# Side-chain changes in a nanobody against an HNH domain-containing protein

The nanobody covers a mostly helical surface on an HNH domain-containing protein from Eubacteriales. Aliphatic side chains lie among lysines and other polar residues, and an acidic loop adjoins the helices.

Target sequence: MLKRQRPVRSHHGVVFRTNSANKKRLATDFSHRCGYCDDLDFYAGGYTVYQVEHFAPESKFPDLKYDYDNLIYACPWCNRAKWDKWPSDDPKKNIIGNIGFVDPCTDEYFLHLDRNEDGSIKCLSPLGKYMYDTLHLHLKRHEVIHNIDKLKEAHDRLERNIEEDKEAGKDISVKIATKQLIDDQFFKYYNLLQKLAQEIT

Starting nanobody: QVKLEESGGGLVQAGGSLRLSCAASGRISSNSANGWFRQTPGKERELVAAIYRSDSFTHYADSVKGRFTISRDNAKSTVYLQMNSLKPEDTAVYYCAAIPIYAVKYYWGPGTQVTVSS

In silico complex, binder last:
Amino acid sequence: MLKRQRPVRSHHGVVFRTNSANKKRLATDFSHRCGYCDDLDFYAGGYTVYQVEHFAPESKFPDLKYDYDNLIYACPWCNRAKWDKWPSDDPKKNIIGNIGFVDPCTDEYFLHLDRNEDGSIKCLSPLGKYMYDTLHLHLKRHEVIHNIDKLKEAHDRLERNIEEDKEAGKDISVKIATKQLIDDQFFKYYNLLQKLAQEIT
Amino acid sequence: QVKLEESGGGLVQAGGSLRLSCAASGRISSNSANGWFRQTPGKERELVAAIYRSDSFTHYADSVKGRFTISRDNAKSTVYLQMNSLKPEDTAVYYCAAIPIYAVKYYWGPGTQVTVSS
């Protein structure tokens, strides 16, 4: 799946009339991940830098500005790429043919986008292709952050398993070599992220 | 269950080349690291080369850097070790391994003998 966990909105309709109040709830509902690319906000300046994204754009549909059902927690890259793009003059007509956007809080989102084995995002449909291109989901940062997350989890799990085996008197030499490989790959991706962050995108 | 099988070992003169193959059958996690290990009698297995994802994310033991190349063909579910400029000290049983990084369980092949004559 593209996302580790499907976000679920904890509120409906207009409850809060400020972006900051809504953003606080969205961060929790989205597990601090971008609704479109799944990047954890930790890797991009955190909560302060992530944004309230208006699914039906505010510039075209200002009455939905504070409607919680129209709000998404998004990274600056996905938010900037989407901007005010919309396929129709109706906020409920989010898809026309193969053009438009799927609400990332719905199960339908996973029918259109997934990940390759290398962690890069891939398209599953013509609508998925439109979203991929329009949201710039090709950006190398999305692949890199996904891999850093996966390798950190693998490192932590292997470290615990090594300690368990050590306490049980088992040979750990192969697992130590594997941990060195995982750590080396983690730092290769970490260095790539650092390089990408130094480039103006 | 994952089953790994090495091929391409054998006898070769010093300075020669061999290409080892490791074919996978069964279910392997899409996020597996793959490695080649070698073992001589009386010693522990040592990591020779490993690959995660692509050629840009590889690791080599110092003793083989510049002589050995690991690669991965995802379409064939096969990992290769190209061994060039072989030395007698490269003589060992070579094992391929698959490491699903979330499960931390190793899958090993039965090994293939590489013998380098002087």

Numbering is sequential along each chain and follows no antibody scheme. All structures and effects come from computational prediction of the complex, and none is measured. Each variant is built on the incumbent, the best design so far, and compared with it.

## Ala33 to Ser, Tyr52 to Gln and Phe57 to Tyr

Set against the incumbent, this variant shows inferior predicted binding. Originally, binder Ala33 grazes target Leu181, Tyr52 rests against target Leu151 and Gln185, and Phe57 meets target Lys188 and Tyr189. The more polar variant has no reliable placement, and the changes' separate effects are unresolved here.

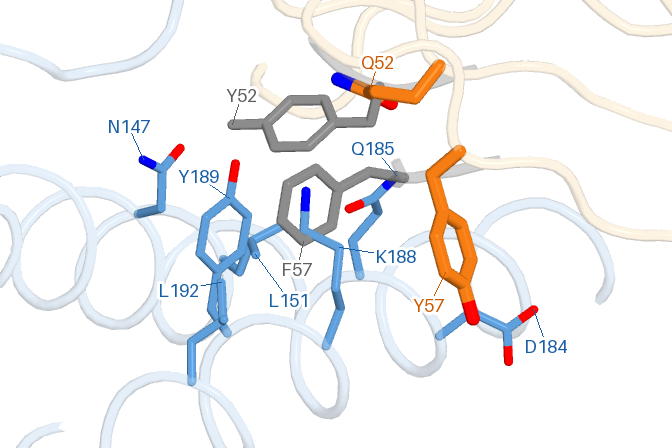
Phe57 to Tyr and Tyr52 to Gln, with old side chains gray, new ones orange, and target residues, including Leu151, Gln185 and Tyr189, blue. In every panel, a dashed line is a polar contact in that particular model; some don't hold up in repeat predictions, and the text doesn't count them.

## Val104 to Ile

The computed effect of Val104 to Ile is about neutral, so valine stays. Valine contacts target Arg157, Leu158 and Asn161, whereas isoleucine only brushes Asn161. A new contact between binder Ile101 and target Ile182 may compensate.

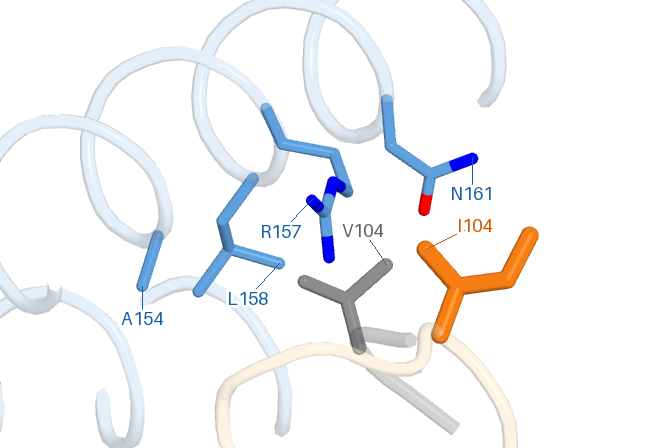
Val104 to Ile beside target Arg157, Leu158 and Asn161.

## Tyr102 to Ala

Placed in the incumbent, Tyr102 to Ala seems unfavorable to modelled binding. The tyrosine lies against target Lys150 and Glu153, hydrogen-bonds to that lysine, and bonds through its backbone to target Arg157. The variant cannot be positioned with confidence, plausibly because a methyl group cannot replace the ring's surface.

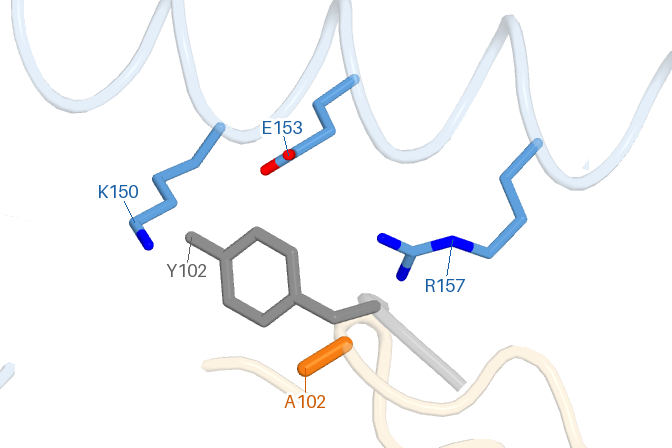
Tyr102 to Ala with target Lys150, Glu153 and Arg157.

## Tyr102 to Gly

Binder Tyr102 is changed to Gly, and predicted binding declines. No dependable arrangement emerges. Glycine leaves no side chain to meet target Lys150 and Glu153, and may also loosen the CDR3 loop.

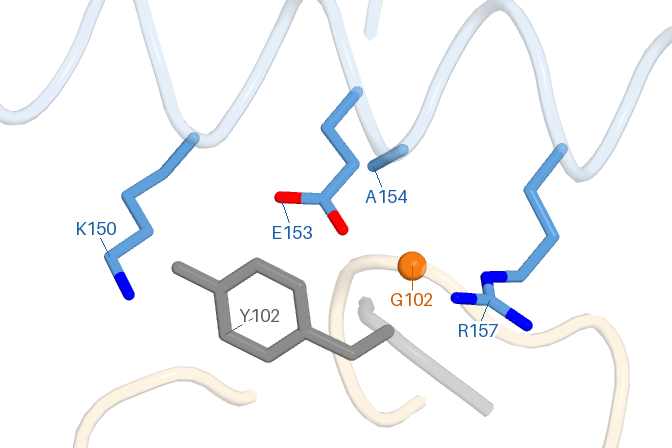
Tyr102 to Gly, overlaid on the earlier pose, near target Lys150, Glu153 and Arg157.

## Ser30 to Ile, Tyr52 to His and Tyr102 to His

Against this target, the combination is predicted to be unfavorable. Binder Ser30 originally touches target Glu117, while both tyrosines lie against helical residues. Histidine's smaller, more polar ring may cover these poorly, but the new contacts are uncertain and no change is isolated.

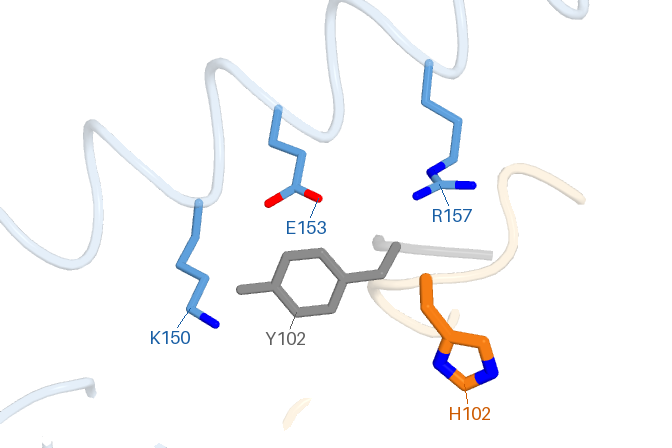
Tyr102 to His, overlaid on the earlier pose, near target Lys150, Glu153 and Arg157.

## Phe57 to Tyr

Assessed alone, Phe57 to Tyr is expected to bind less strongly than the incumbent. One added hydroxyl leaves the complex poorly defined. The ring's site against target Lys188 and Tyr189 may lack room or a partner for that group.

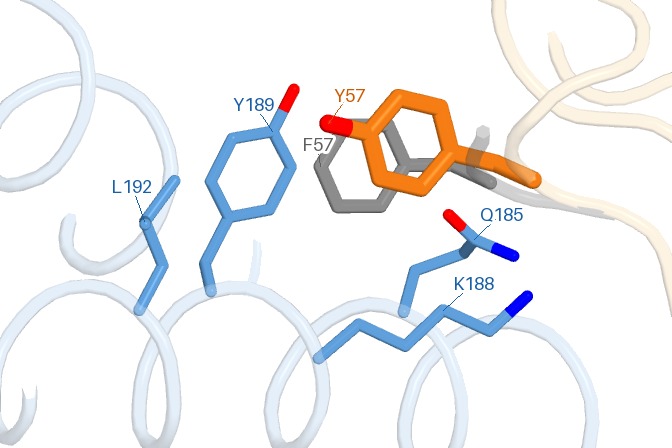
Phe57 to Tyr among target Gln185, Lys188, Tyr189 and Leu192.

## Tyr102 to Arg

Compared with the incumbent, the Tyr102 to Arg variant has inferior computed binding. Its geometry is uncertain, but trading a ring beside target Lys150 and Arg157 for another positive charge probably invites repulsion.

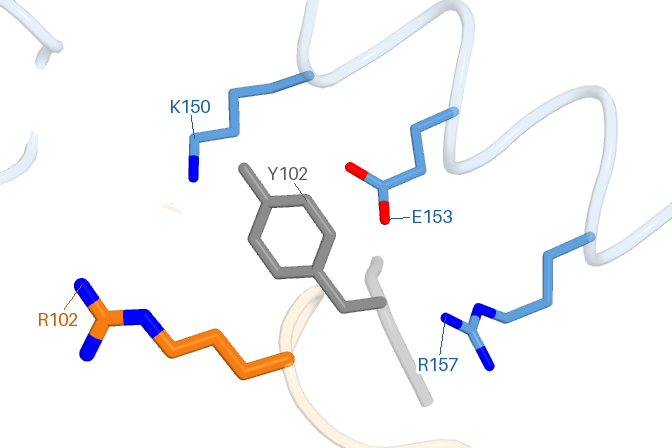
Tyr102 to Arg, overlaid on the earlier pose, near target Lys150, Glu153 and Arg157.

## Asn31 to Ser

For Asn31 to Ser, the predicted effect is roughly neutral, and asparagine stays. It only skims target Glu117, and serine makes no lasting contact, so little appears to be lost.

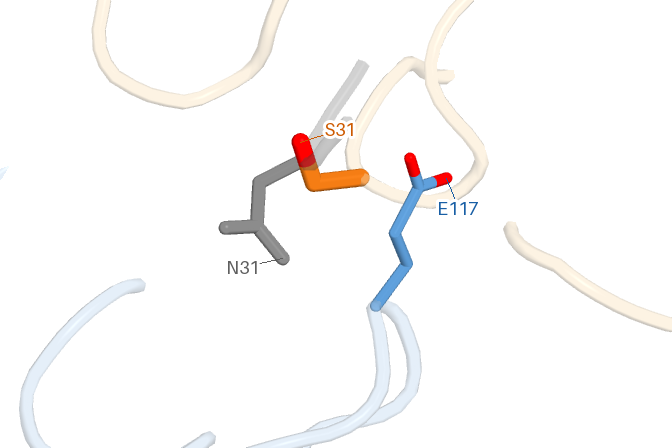
Asn31 to Ser beside target Glu117.

## Tyr52 to Ser

Tyr52 to Ser appears unfavorable to the incumbent's modelled binding. Serine keeps a hydroxyl but is probably too short to cover target Leu151 and Gln185 as the ring does. The variant finds no convincing position.

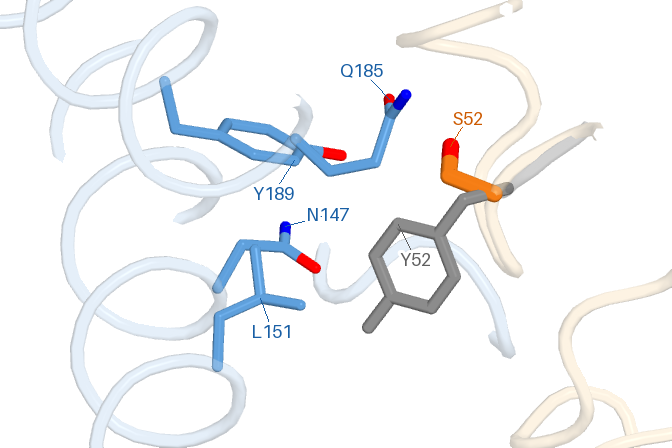
Tyr52 to Ser, overlaid on the earlier pose, near target Leu151 and Gln185.

## Ser30 to His

Binder Ser30 becomes His, with essentially no change in predicted binding. Histidine keeps the contact with target Glu117, adds a backbone hydrogen bond to it and reaches target Asp118. Binder Val104 meanwhile loses target Leu158, perhaps cancelling the gain. The starting design remains the incumbent.

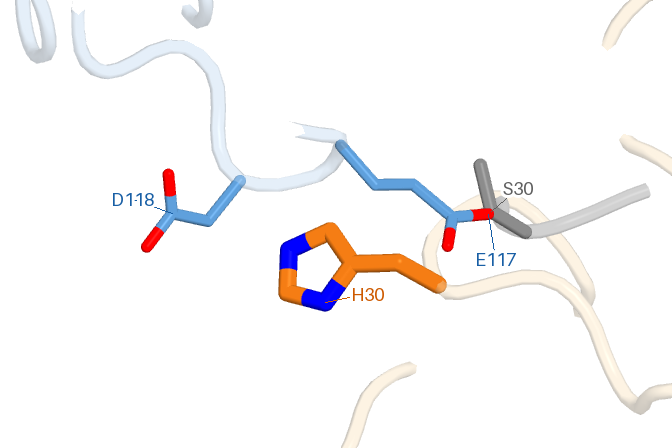
Ser30 to His by target Glu117 and Asp118, with the old binder overlaid on the new pose.

## Arg53 to Leu, Ala103 to Glu and Val104 to Ile

Toward the target, this set is predicted to be strongly favorable, and all three changes enter the incumbent. Binder Arg53 hydrogen-bonds to target Asn147 and the backbone of target Glu117 and Asp118, whereas leucine holds no steady contact. Binder Glu103, like alanine, only grazes target Arg157. Binder Ile104 keeps target Leu158 and exchanges target Arg157 and Asn161 for the nonpolar Ala154 and Ile182.

The nanobody shifts, bringing its Asn31, Phe37 and Glu44 against target Glu117, Ala177 and Asp171, respectively, while its Phe57 loses packing against target Lys188. Releasing the arginine's bonds may let isoleucine settle into a hydrophobic patch. However, Ile104 alone is neutral, and no single change can be credited.

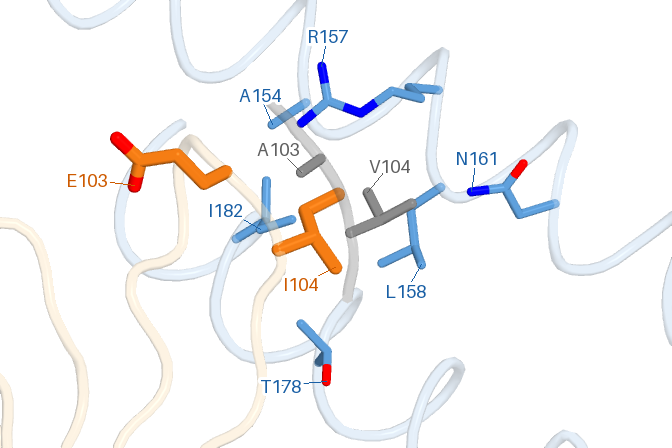
Val104 to Ile and Ala103 to Glu with target Ala154, Arg157, Leu158 and Ile182.

## Arg27 to Ser, Tyr52 to Asp and Ile104 to Met

This variant is expected to bind far less strongly than the incumbent. In the shifted pose, binder Arg27 forms a salt bridge with target Glu117, and Tyr52 lies on target Leu181 and Gln185, hydrogen-bonding to the leucine's backbone. The variant cannot be placed reliably. The lost charge pair, the missing ring or a more flexible side chain at 104 could each contribute.

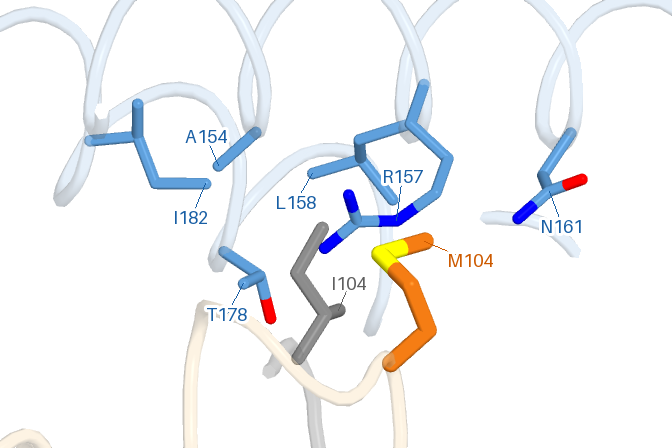
Ile104 to Met among target Ala154, Leu158 and Ile182.

## Asn31 to Asp, Ile99 to Leu and Tyr102 to Arg

Set against the incumbent, this variant has far inferior predicted binding. Binder residue 31 trades a hydrogen bond to the backbone of target Glu117 for a salt bridge with target Lys150, while residue 99 stays marginal. Binder Arg102 loses tyrosine's hydrogen bond to target Asn147 and contact with target Leu151, and puts like charge near Lys150. The salt bridge from binder Arg27 also disappears. Repulsion is a plausible contributor, though the changes are not separated.

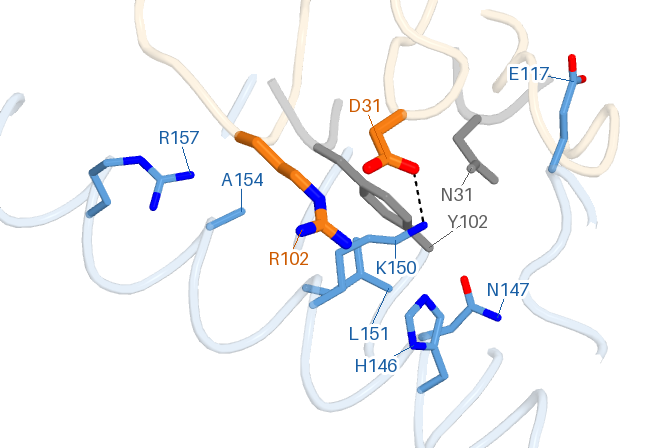
Tyr102 to Arg and Asn31 to Asp with target Glu117, Asn147, Lys150 and Leu151.

## Tyr102 to Asp

The computed effect of Tyr102 to Asp is highly unfavorable for binding. A negative charge might seem suited to target Lys150, yet no trustworthy pose results. Since both charges fare poorly, the site probably favors tyrosine's shape and hydrogen bonding.

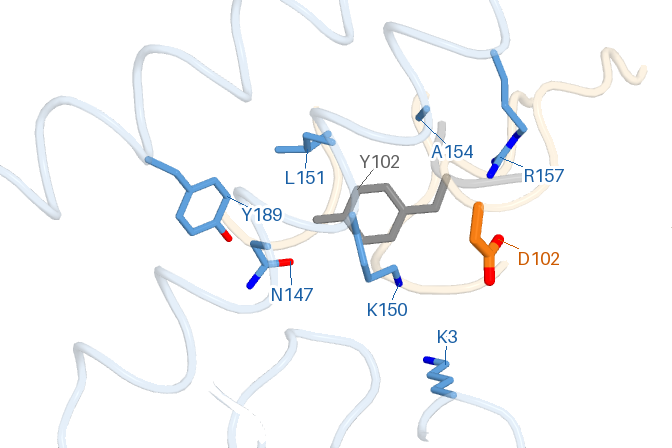
Tyr102 to Asp near target Asn147, Lys150, Leu151 and Arg157.

## Asp55 to Asn

In the incumbent, Asp55 to Asn looks very unfavorable to predicted binding. Aspartate forms a salt bridge with target Lys188, while the similarly sized amide has no stable contact, which points to charge as the cause. Hydrogen bonds from binder Ser30 and Asn31 to target Glu117, and binder Arg45 to target Ser173, also vanish.

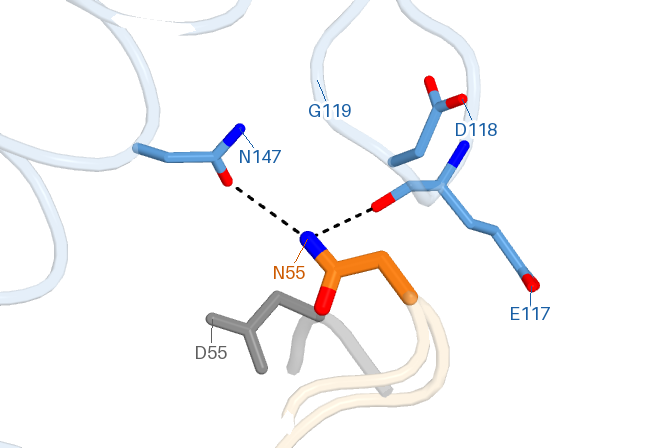
Asp55 to Asn with target Glu117, Asp118 and Asn147, the old binder overlaid on the new pose.

## Ser30 to Ile

Binder Ser30 is changed to Ile, and modelled binding improves, so the change is kept. Serine's hydrogen bonds to target Glu117 give way to packing against Glu117 and Asp118, and binder Tyr52 gains contact with target Asp184. The branched side chain may fit this loop better. Its earlier appearance, in a weaker variant, involves a different incumbent and two tyrosine replacements.

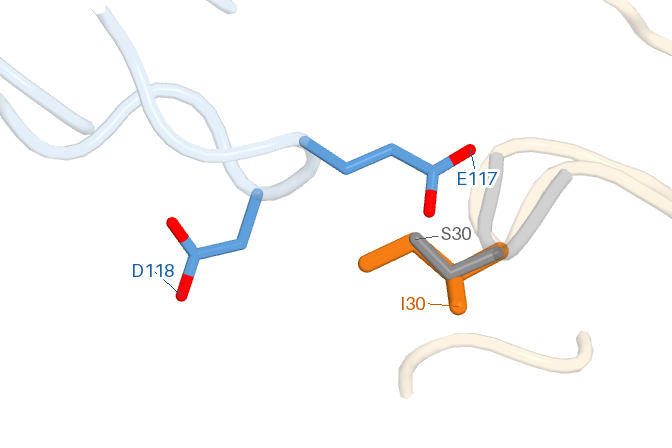
Ser30 to Ile beside target Glu117 and Asp118.

## Ile101 to Leu

The Ile101 to Leu variant is predicted to bind more strongly than the incumbent and replaces it. Isoleucine leans on target Gln185, whereas leucine reaches target Ile182, probably a better hydrophobic match. Binder Ser54 gains a hydrogen bond to Gln185, although binder Tyr52 and Phe57 lose their contacts with target Asp184.

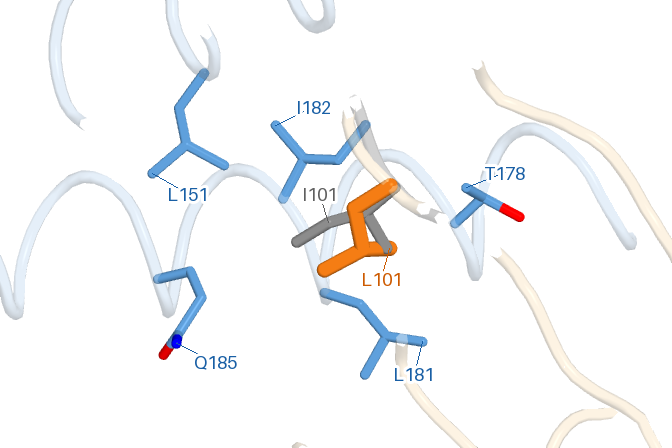
Ile101 to Leu among target Leu181, Ile182 and Gln185.

## The final design and the target's preferences

The best design carries Ser30 to Ile, Arg53 to Leu, Ile101 to Leu, Ala103 to Glu and Val104 to Ile. Its predicted binding is far better than the starting design's, and its interface is modelled with confidence.

Final sequence: QVKLEESGGGLVQAGGSLRLSCAASGRISINSANGWFRQTPGKERELVAAIYLSDSFTHYADSVKGRFTISRDNAKSTVYLQMNSLKPEDTAVYYCAAIPLYEIKYYWGPGTQVTVSS

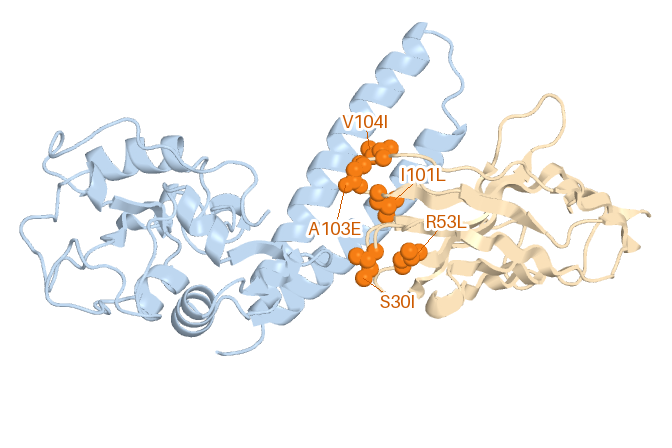
The final complex, with the target pale blue, the binder pale orange and side chains that differ from the start as orange spheres.

The predictions favor aliphatic side chains at binder positions 101 and 104, which together cover target Ala154, Leu158 and Ile182. They favor tyrosine at 102, against target Asn147, Lys150 and Leu151, tyrosine at 52, against target Leu181 and Gln185, and phenylalanine at 57. Binder Phe37, Leu47, Tyr106 and Trp108 cover the target helix from Val174 to Leu181, though no variant tests them.

Around this core, the predictions favor a negative charge at binder position 55 for target Lys188, and isoleucine at 30 beside target Glu117, which also pairs with binder Arg27. They disfavor small or charged replacements for Tyr102, shrinking Tyr52, neutralizing Asp55 and, at least in the starting pose, adding a hydroxyl to Phe57.